Researcher: The target is a BON domain-containing protein from Planctomycetota, possibly just one domain of it, and the binder is a nanobody.

Target sequence: MLGKQGIPDKVLQKKVNQRLVRAGLGSGCSIAATVRNGQVTLSGMLQRDNQRRAVLRAASGVDGVKQVVDQLKVQIRKTYGKG

Starting nanobody: QVQLAESGGGLVQPGGSLRLSCSASGGFDSIAILGWYRQAPGKQRELVASIFWHVNDYTNYADSVKGRFTISRDNVEKRVYLEMNNLKPEDTAVYYCNAEGHDDDYWGQGTQVTVSS

Co-folded model of the target and the binder:
């Protein structure tokens, strides 16, 4: 009865969280995933924009995900005297 | 489980256009990213363009093709496209469709694109 259409959000949430851990983003990122009806919304902070791809890939590759909404932000760094 | 087939390659004059198509079959639901890579003789395979399957409006392009190439997808027909405009001799290569799953990558057999007068 619960084919891909019927996967409970709680189960999908757990799968997405497992994939996010495996993405290996390190301690400088704070990522939250919320799931509703197969839609995964990703929010929180990345240290660098090049980390966004790995996070999106991790969530998108989970069976049962119908859509991923990217609300991730990158920590803004002042660059006047970069060092 | 995922099987990819490319089409649309061929011989074209500089300044011309081609549209590559990649069809996908099998267990496609766990694929995250689809893309096009290319490899010219004696060179390493390089990313051309990529698009997320489940995330709207998220594409990536190699600097050398920005403004000339456009990647797009059709989720119903399970196809990804590469529209190539203003082609240059340096675009000559075998173009490969690629699908990235969670931990696995899948590759097509490639289609030749030759830009020459």
């Amino acid at each position: 009865m619960l084919g891909k259409q019927g996967i409970p959000d709680k189960v999908l949430q757990k799968k997405v969280n497992q994939r996010l851990v495996r993405a290996g983003l390190g301690s400088g990122c704070s990522i939250a995933a919320t799931v509703r009806n197969g839609q995964v919304t990703l929010s929180g902070m990345l240290q660098r924009d090049n980390q966004r791809r790995a996070v999106l890939r991790a969530a998108s590759g989970v069976d049962g995900v119908k859509q991923v909404v990217d609300q991730l932000k990158v920590q803004i760094r002042k660059t006047y005297g970069k060092g | 489980q995922v099987q990819l087939a490319e089409s649309g390659g061929g011989l074209v004059q500089p300044g011309g256009s081609l549209r590559l198509s990649c069809s996908a079959s099998g267990g496609f639901d766990s694929i995250a990213i689809l893309g096009w890579y290319r490899q010219a003789p004696g060179k390493q395979r390089e990313l051309v363009a990529s698009i997320f399957w489940h995330v709207n409006d998220y594409t990536n392009y190699a600097d050398s093709v920005k403004g000339r190439f456009t990647i797009s997808r059709d989720n119903v027909e399970k196809r990804v496209y590469l529209e190539m405009n203003n082609l240059k001799p340096e675009d000559t290569a075998v173009y490969y469709c690629n699908a990235e799953g969670h931990d696995d990558d899948y590759w097509g057999q490639g289609t030749q694109v030759t830009v020459s007068s």

What is the site like?

Modeller: It is an arginine-rich helical surface with an adjoining loop and strand. Numbering runs sequentially along each chain, without an antibody scheme. The structures and outcomes here are all computed, not measured, and real binding may differ.

Researcher: If we swap G to Y at position 101, in the binder's CDR3, does the predicted hold change?

Modeller: Not really; it stays about the same. The backbone hydrogen bond to target R57 goes, and tyrosine finds no steady partner. Shifts elsewhere may compensate: binder D103, for example, replaces D105 in a salt bridge to that arginine. The starting design remains the incumbent, our best so far.

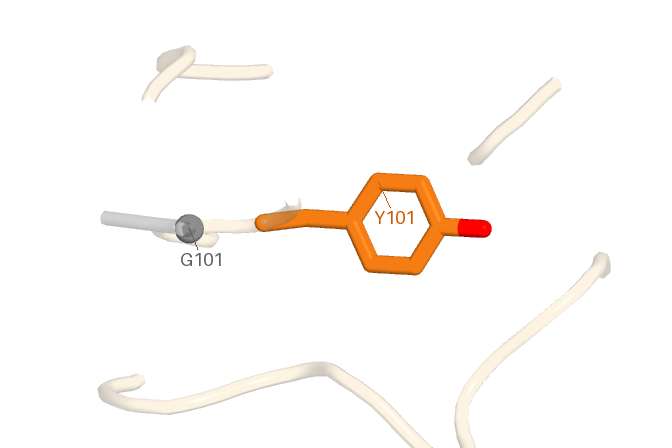
G to Y at position 101, old side chain gray and new orange, with no target residue (blue in other close-ups) near enough to draw. Each close-up shows one of several predicted models, with close polar atoms joined by dashes; the text goes by what most predictions agree on, which may be fewer bonds.

Researcher: Tell me what Y to F at position 58 does to predicted affinity.

Modeller: Leaves it about unchanged, so the incumbent stays. Y58, in CDR2, rests against target R52 and L56. Its hydroxyl may be dispensable, though the mutant's placement is uncertain.

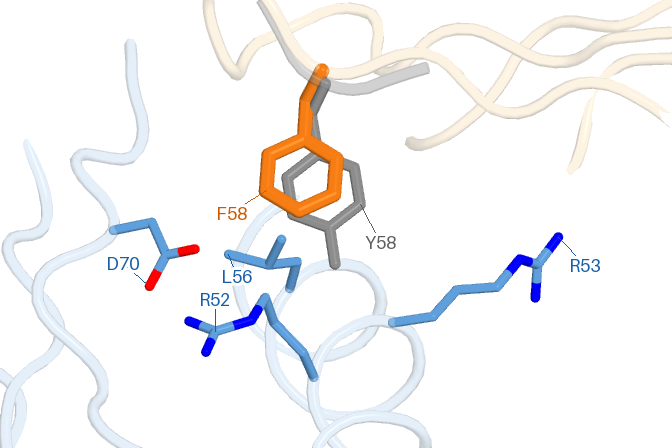
Y to F at position 58, with target R52, R53 and L56.

Researcher: Does P in place of that Y strengthen or weaken the modelled complex?

Modeller: Weakens it. No reliable pose emerges, but proline removes the aromatic ring that phenylalanine preserves and constrains the backbone. Either could matter.

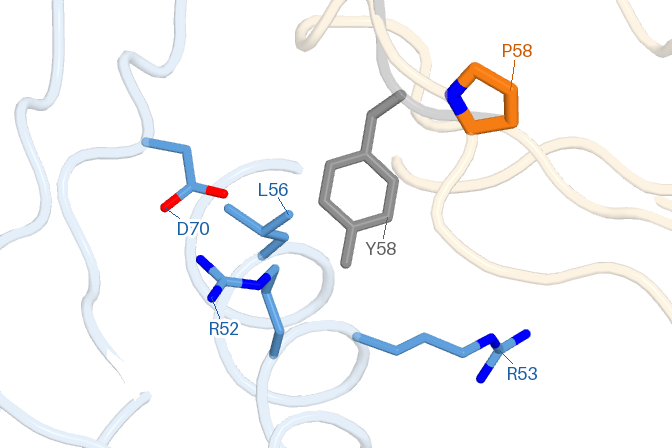
Y to P at position 58, with target R52, R53 and L56.

Researcher: Would a mutant with I to T at position 33, F to L at 52 and Y to L at 58 beat the incumbent?

Modeller: Probably not; it is predicted to fall short. The original residues together cover target R52, R53, L56 and R57. Smaller or more polar replacements may cover that patch poorly, although their contacts are unresolved.

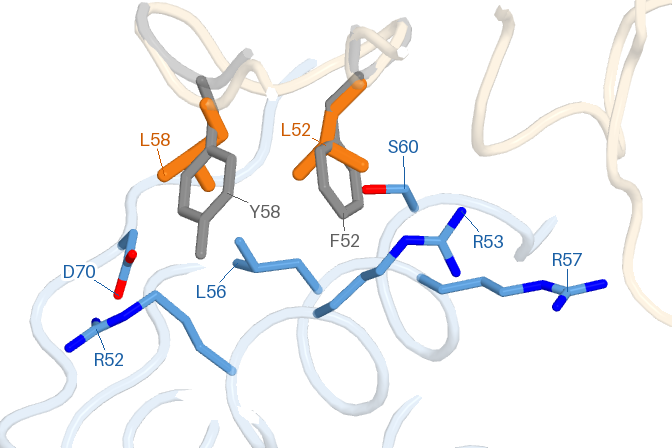
F to L at position 52 and Y to L at 58, overlaid on the earlier pose beside target R52, R53, L56 and R57.

Researcher: Is predicted binding better after S to A at position 30, I to P at 33 and Y to K at 58?

Modeller: No, it's worse, and the pose is uncertain. Lysine puts positive charge where a ring lay against target R52, and proline may distort CDR1 beside target R53 and R57. Neither effect is isolated.

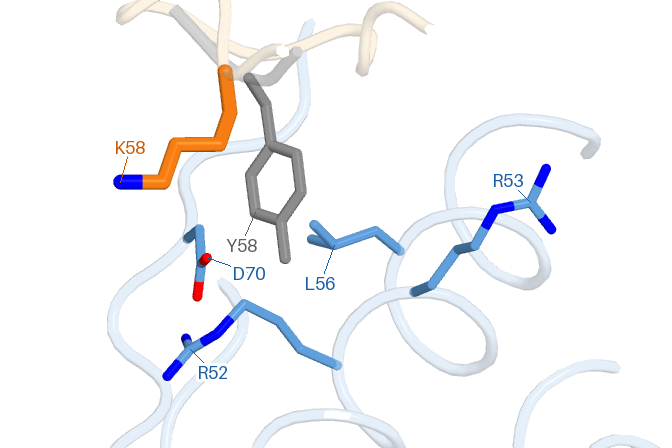
Y to K at position 58, overlaid on the earlier pose beside target R52 and L56.

Researcher: Would D to E at position 29, V to I at 55 and D to G at 105 improve our hit?

Modeller: No, a predicted setback. Glycine cannot keep the salt bridge to target R57, and isoleucine adds bulk where valine meets target V68. Without a dependable pose, these are only possible causes.

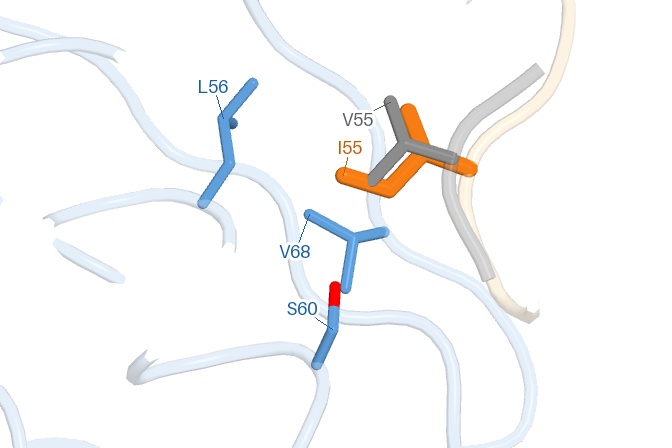
V to I at position 55, with target L56, S60 and V68.

Researcher: With F to L at position 52, V to G at 55 and G to V at 101, does the binder hold on differently?

Modeller: Yes, it is expected to lose hold. Its placement is unclear, but trimming the two CDR2 side chains plausibly sacrifices hydrophobic packing against target L56 and V68.

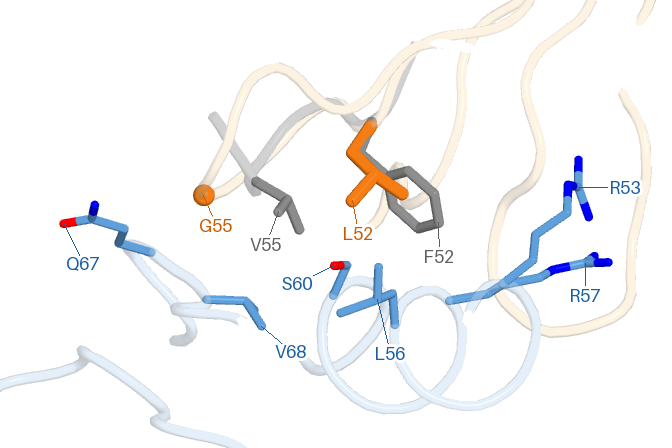
F to L at position 52 and V to G at 55, overlaid on the earlier pose beside target L56 and V68.

Researcher: What do F to Y at position 52, E to R at 100 and D to E at 105 do to affinity?

Modeller: Lower it, by prediction. Binder E100 forms salt bridges with target R53 and R57, so an arginine there would face like charges. Repulsion is a reasonable guess, but the substitutions come together and the geometry is unsettled.

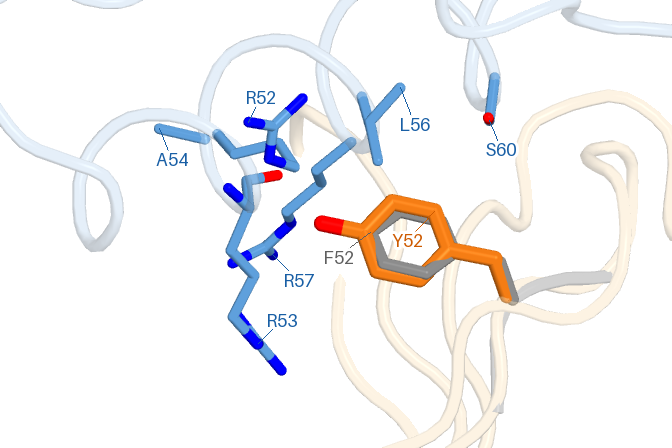
F to Y at position 52, overlaid on the earlier pose beside target R53, L56 and R57.

Researcher: Do H to S at position 54, D to W at 103 and D to E at 105 strengthen or weaken the complex?

Modeller: They weaken it in the model. Binder H54 touches target S60 and hydrogen-bonds to the target backbone at V65 and V68. Serine may be too short to reach V65, though this mutant cannot be placed reliably.

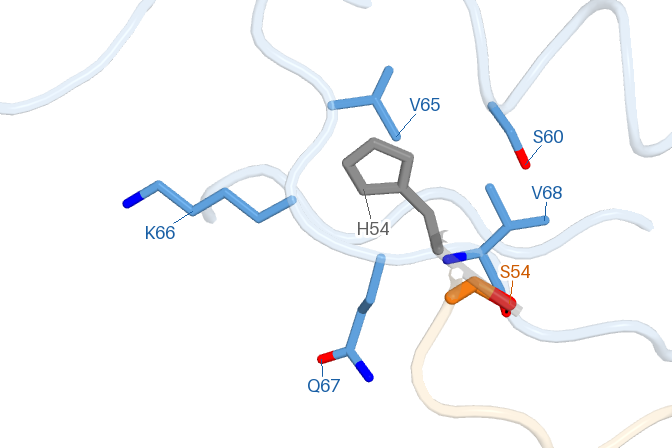
H to S at position 54, with target S60, V65 and V68.

Researcher: If built, would a mutant with just D to S at position 105 beat the incumbent?

Modeller: Probably not; they are predicted to be even. The salt bridge to target R57 disappears and serine makes no lasting contact, suggesting that this bridge contributes little. We still keep the starting design.

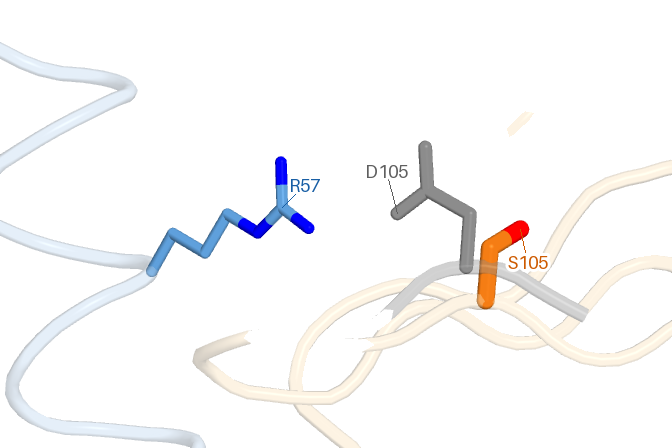
D to S at position 105, with target R57.

Researcher: Is binding better after S to Y at position 30 and H to K at 54, or not?

Modeller: Far better, the prediction says, and both carry forward. Binder S30 only grazes target G61, whereas Y30 lies against target D63. Binder K54 keeps the backbone pairing with target V68, packs along S60, V65 and K66, and hydrogen-bonds to the backbone of S60, V62 and V65. Lysine's long, positively tipped chain plausibly suits carbonyls exposed where the helix ends, but the two substitutions' shares cannot be separated.

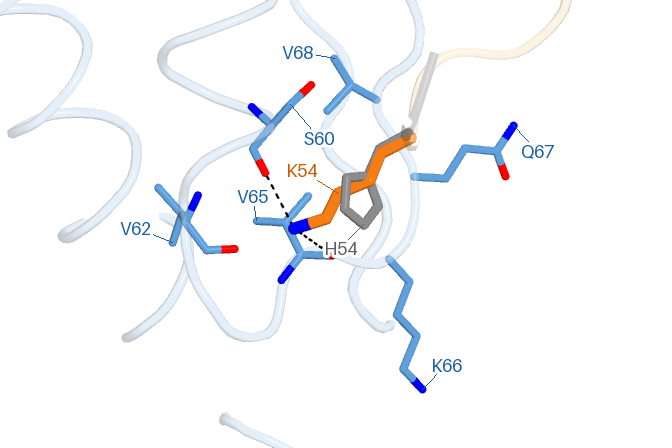
H to K at position 54, with target S60, V62, V65, K66 and V68.

Researcher: Would D to S at position 29, I to V at 33 and K to D at 54 improve on this incumbent?

Modeller: No, a large predicted setback. There is no trustworthy pose, but aspartate's side chain cannot donate lysine's hydrogen bonds, and its negative charge suits carbonyl oxygens poorly. That makes it the leading suspect.

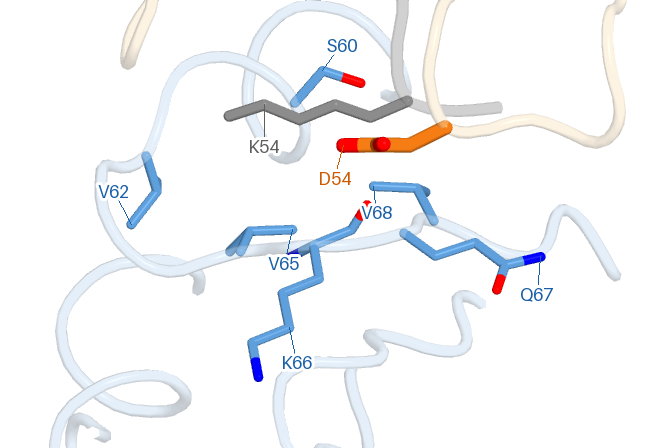
K to D at position 54, overlaid on the earlier pose beside target S60, V62 and V65.

Researcher: If we swap Y to V at position 30 and A to E at 32, does the hold change?

Modeller: Yes, the predicted hold drops sharply. Binder A32 sits against target R57 and S60, where glutamate may not fit despite its complementary charge. Valine may also lose the ring's contact with target D63. The mutant's own arrangement is uncertain.

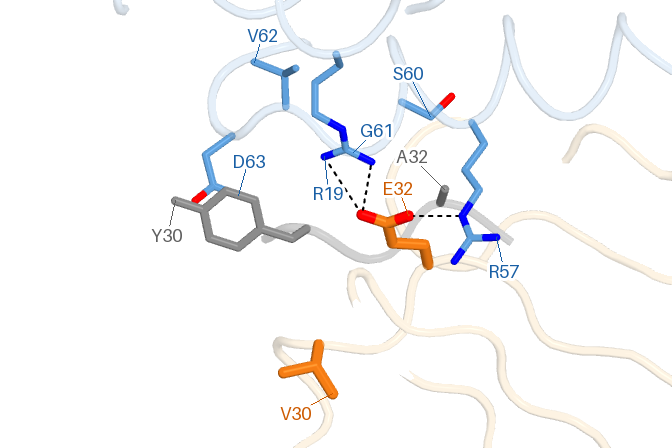
Y to V at position 30 and A to E at 32, with target R57, S60 and D63.

Researcher: Tell me what Y to H at position 30, F to L at 52 and N to D at 56 do to affinity.

Modeller: They lower predicted affinity. Binder H30 only brushes target D63, and L52 keeps target L56 but loses R53. Binder D56 gains a hydrogen bond to target Q67, apparently too little to offset the lost packing.

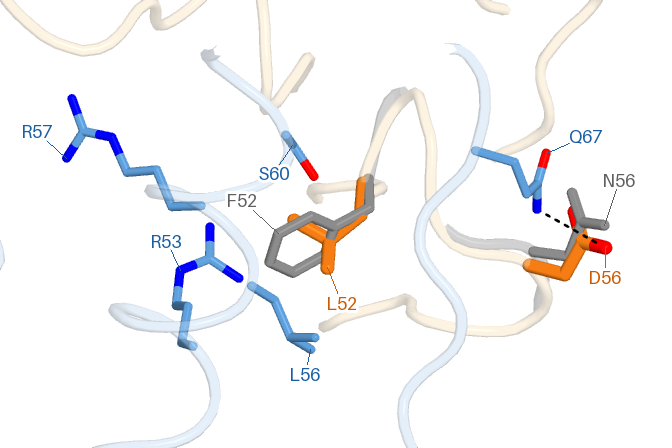
F to L at position 52 and N to D at 56, with target R53, L56 and Q67.

Researcher: Does H to N at position 102 strengthen or weaken the complex?

Modeller: It strengthens the modelled complex and joins the incumbent. In CDR3, H102 leans on target R19 alone. Asparagine keeps that contact, nestles against target A58 and G61, and hydrogen-bonds to the A58 backbone, while its own backbone bonds to target R57. Binder D103 also gains a salt bridge with target R19. The smaller amide seems to fit closer to the helix.

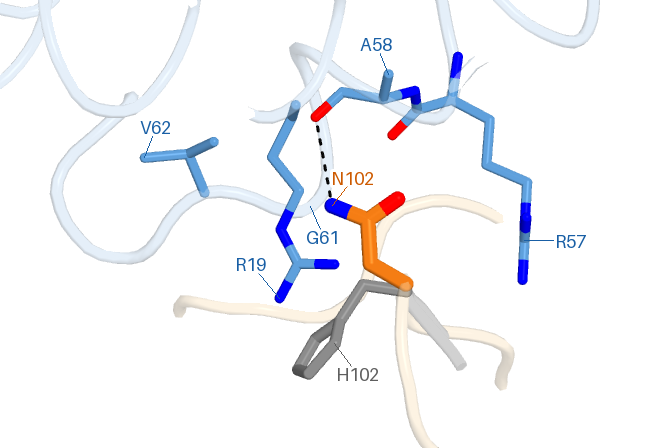
H to N at position 102, with target R19, R57, A58 and G61.

Researcher: Would a mutant with F to T at position 28 and L to M at 34 beat that?

Modeller: Probably not; its computed binding falls short. Neither CDR1 position steadily touches the target, before or after. Elsewhere, binder E100 and N102 each lose a contact with target R57, while binder Y30 and D105 gain polar contacts. The effect may be indirect; the contacts don't clearly explain it.

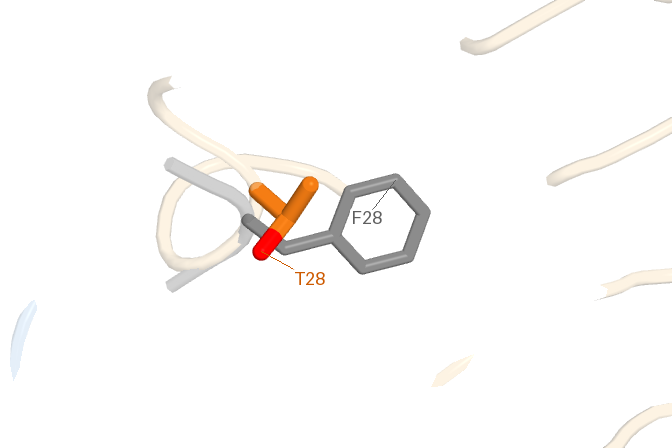
F to T at position 28, with no target residue near enough to draw.

Researcher: Is binding better after D to S at position 29, G to T at 101 and D to N at 105?

Modeller: Better, yes, as predicted, and all three are kept. Binder D29 has a salt bridge to target K4 but sits near the like-charged target D63. Serine gives up the bridge and hydrogen-bonds to D63, plausibly relieving repulsion. Binder T101 retains the backbone bond to target R57, and position 105 has no stable contact either way. No substitution can take sole credit.

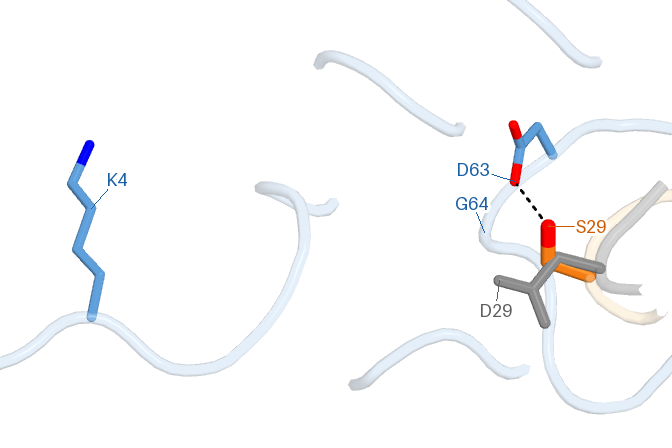
D to S at position 29, with target K4, D63 and G64.

Researcher: Would D to Y at position 104 improve our hit?

Modeller: No, it's a lateral change in the predictions, so the incumbent stays. Neither residue settles against the target. Binder N102 trades its hydrogen bond with target R57 for one with G61, and binder E100 loses its packing on that arginine, with little apparent net effect.

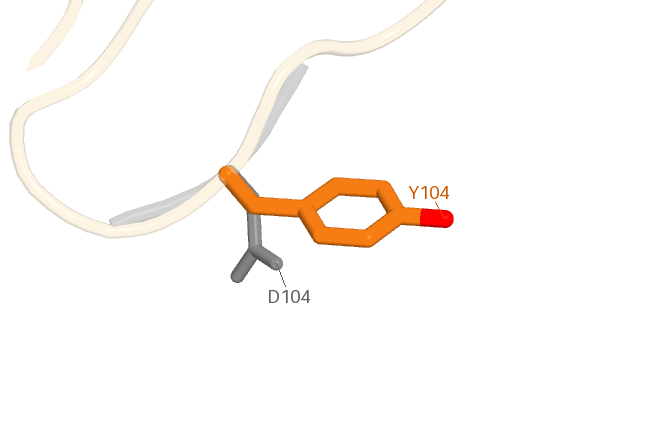
D to Y at position 104, with no target residue near enough to draw.

Researcher: Which design comes out best overall?

Modeller: The one carrying S29, Y30, K54, T101, N102 and N105. It is predicted to bind far better than the start, with a confidently modelled interface.

Final sequence: QVQLAESGGGLVQPGGSLRLSCSASGGFSYIAILGWYRQAPGKQRELVASIFWKVNDYTNYADSVKGRFTISRDNVEKRVYLEMNNLKPEDTAVYYCNAETNDDNYWGQGTQVTVSS

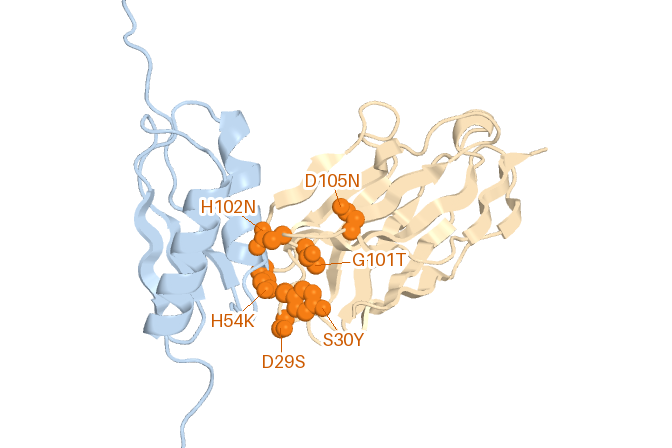
The whole final complex, target pale blue and binder pale orange, with side chains that differ from the start as orange spheres.

Researcher: So what does this target want from a binder?

Modeller: The predictions favor hydrogen-bond donors for its exposed backbone: a long lysine at binder position 54 for target S60 and V65, and a compact asparagine at 102 for target A58. Beside target D63, they favor a neutral serine at 29 and tyrosine at 30.

They also favor well-placed acids, with binder E100 facing target R53 and R57, and binder D103 facing target R19; the acid at 105 appears dispensable. Packing comes from the binder's small A32, hydrophobic I33 and V55, and aromatic rings at 52 and 58, spread around target L56, R57 and V68.

They disfavor proline at binder position 58. On weaker evidence, since these substitutions come in groups, they also disfavor acids at 32 or 54, positive charge at 58 or 100, and shrinking the aromatic side chains at 30 or 52.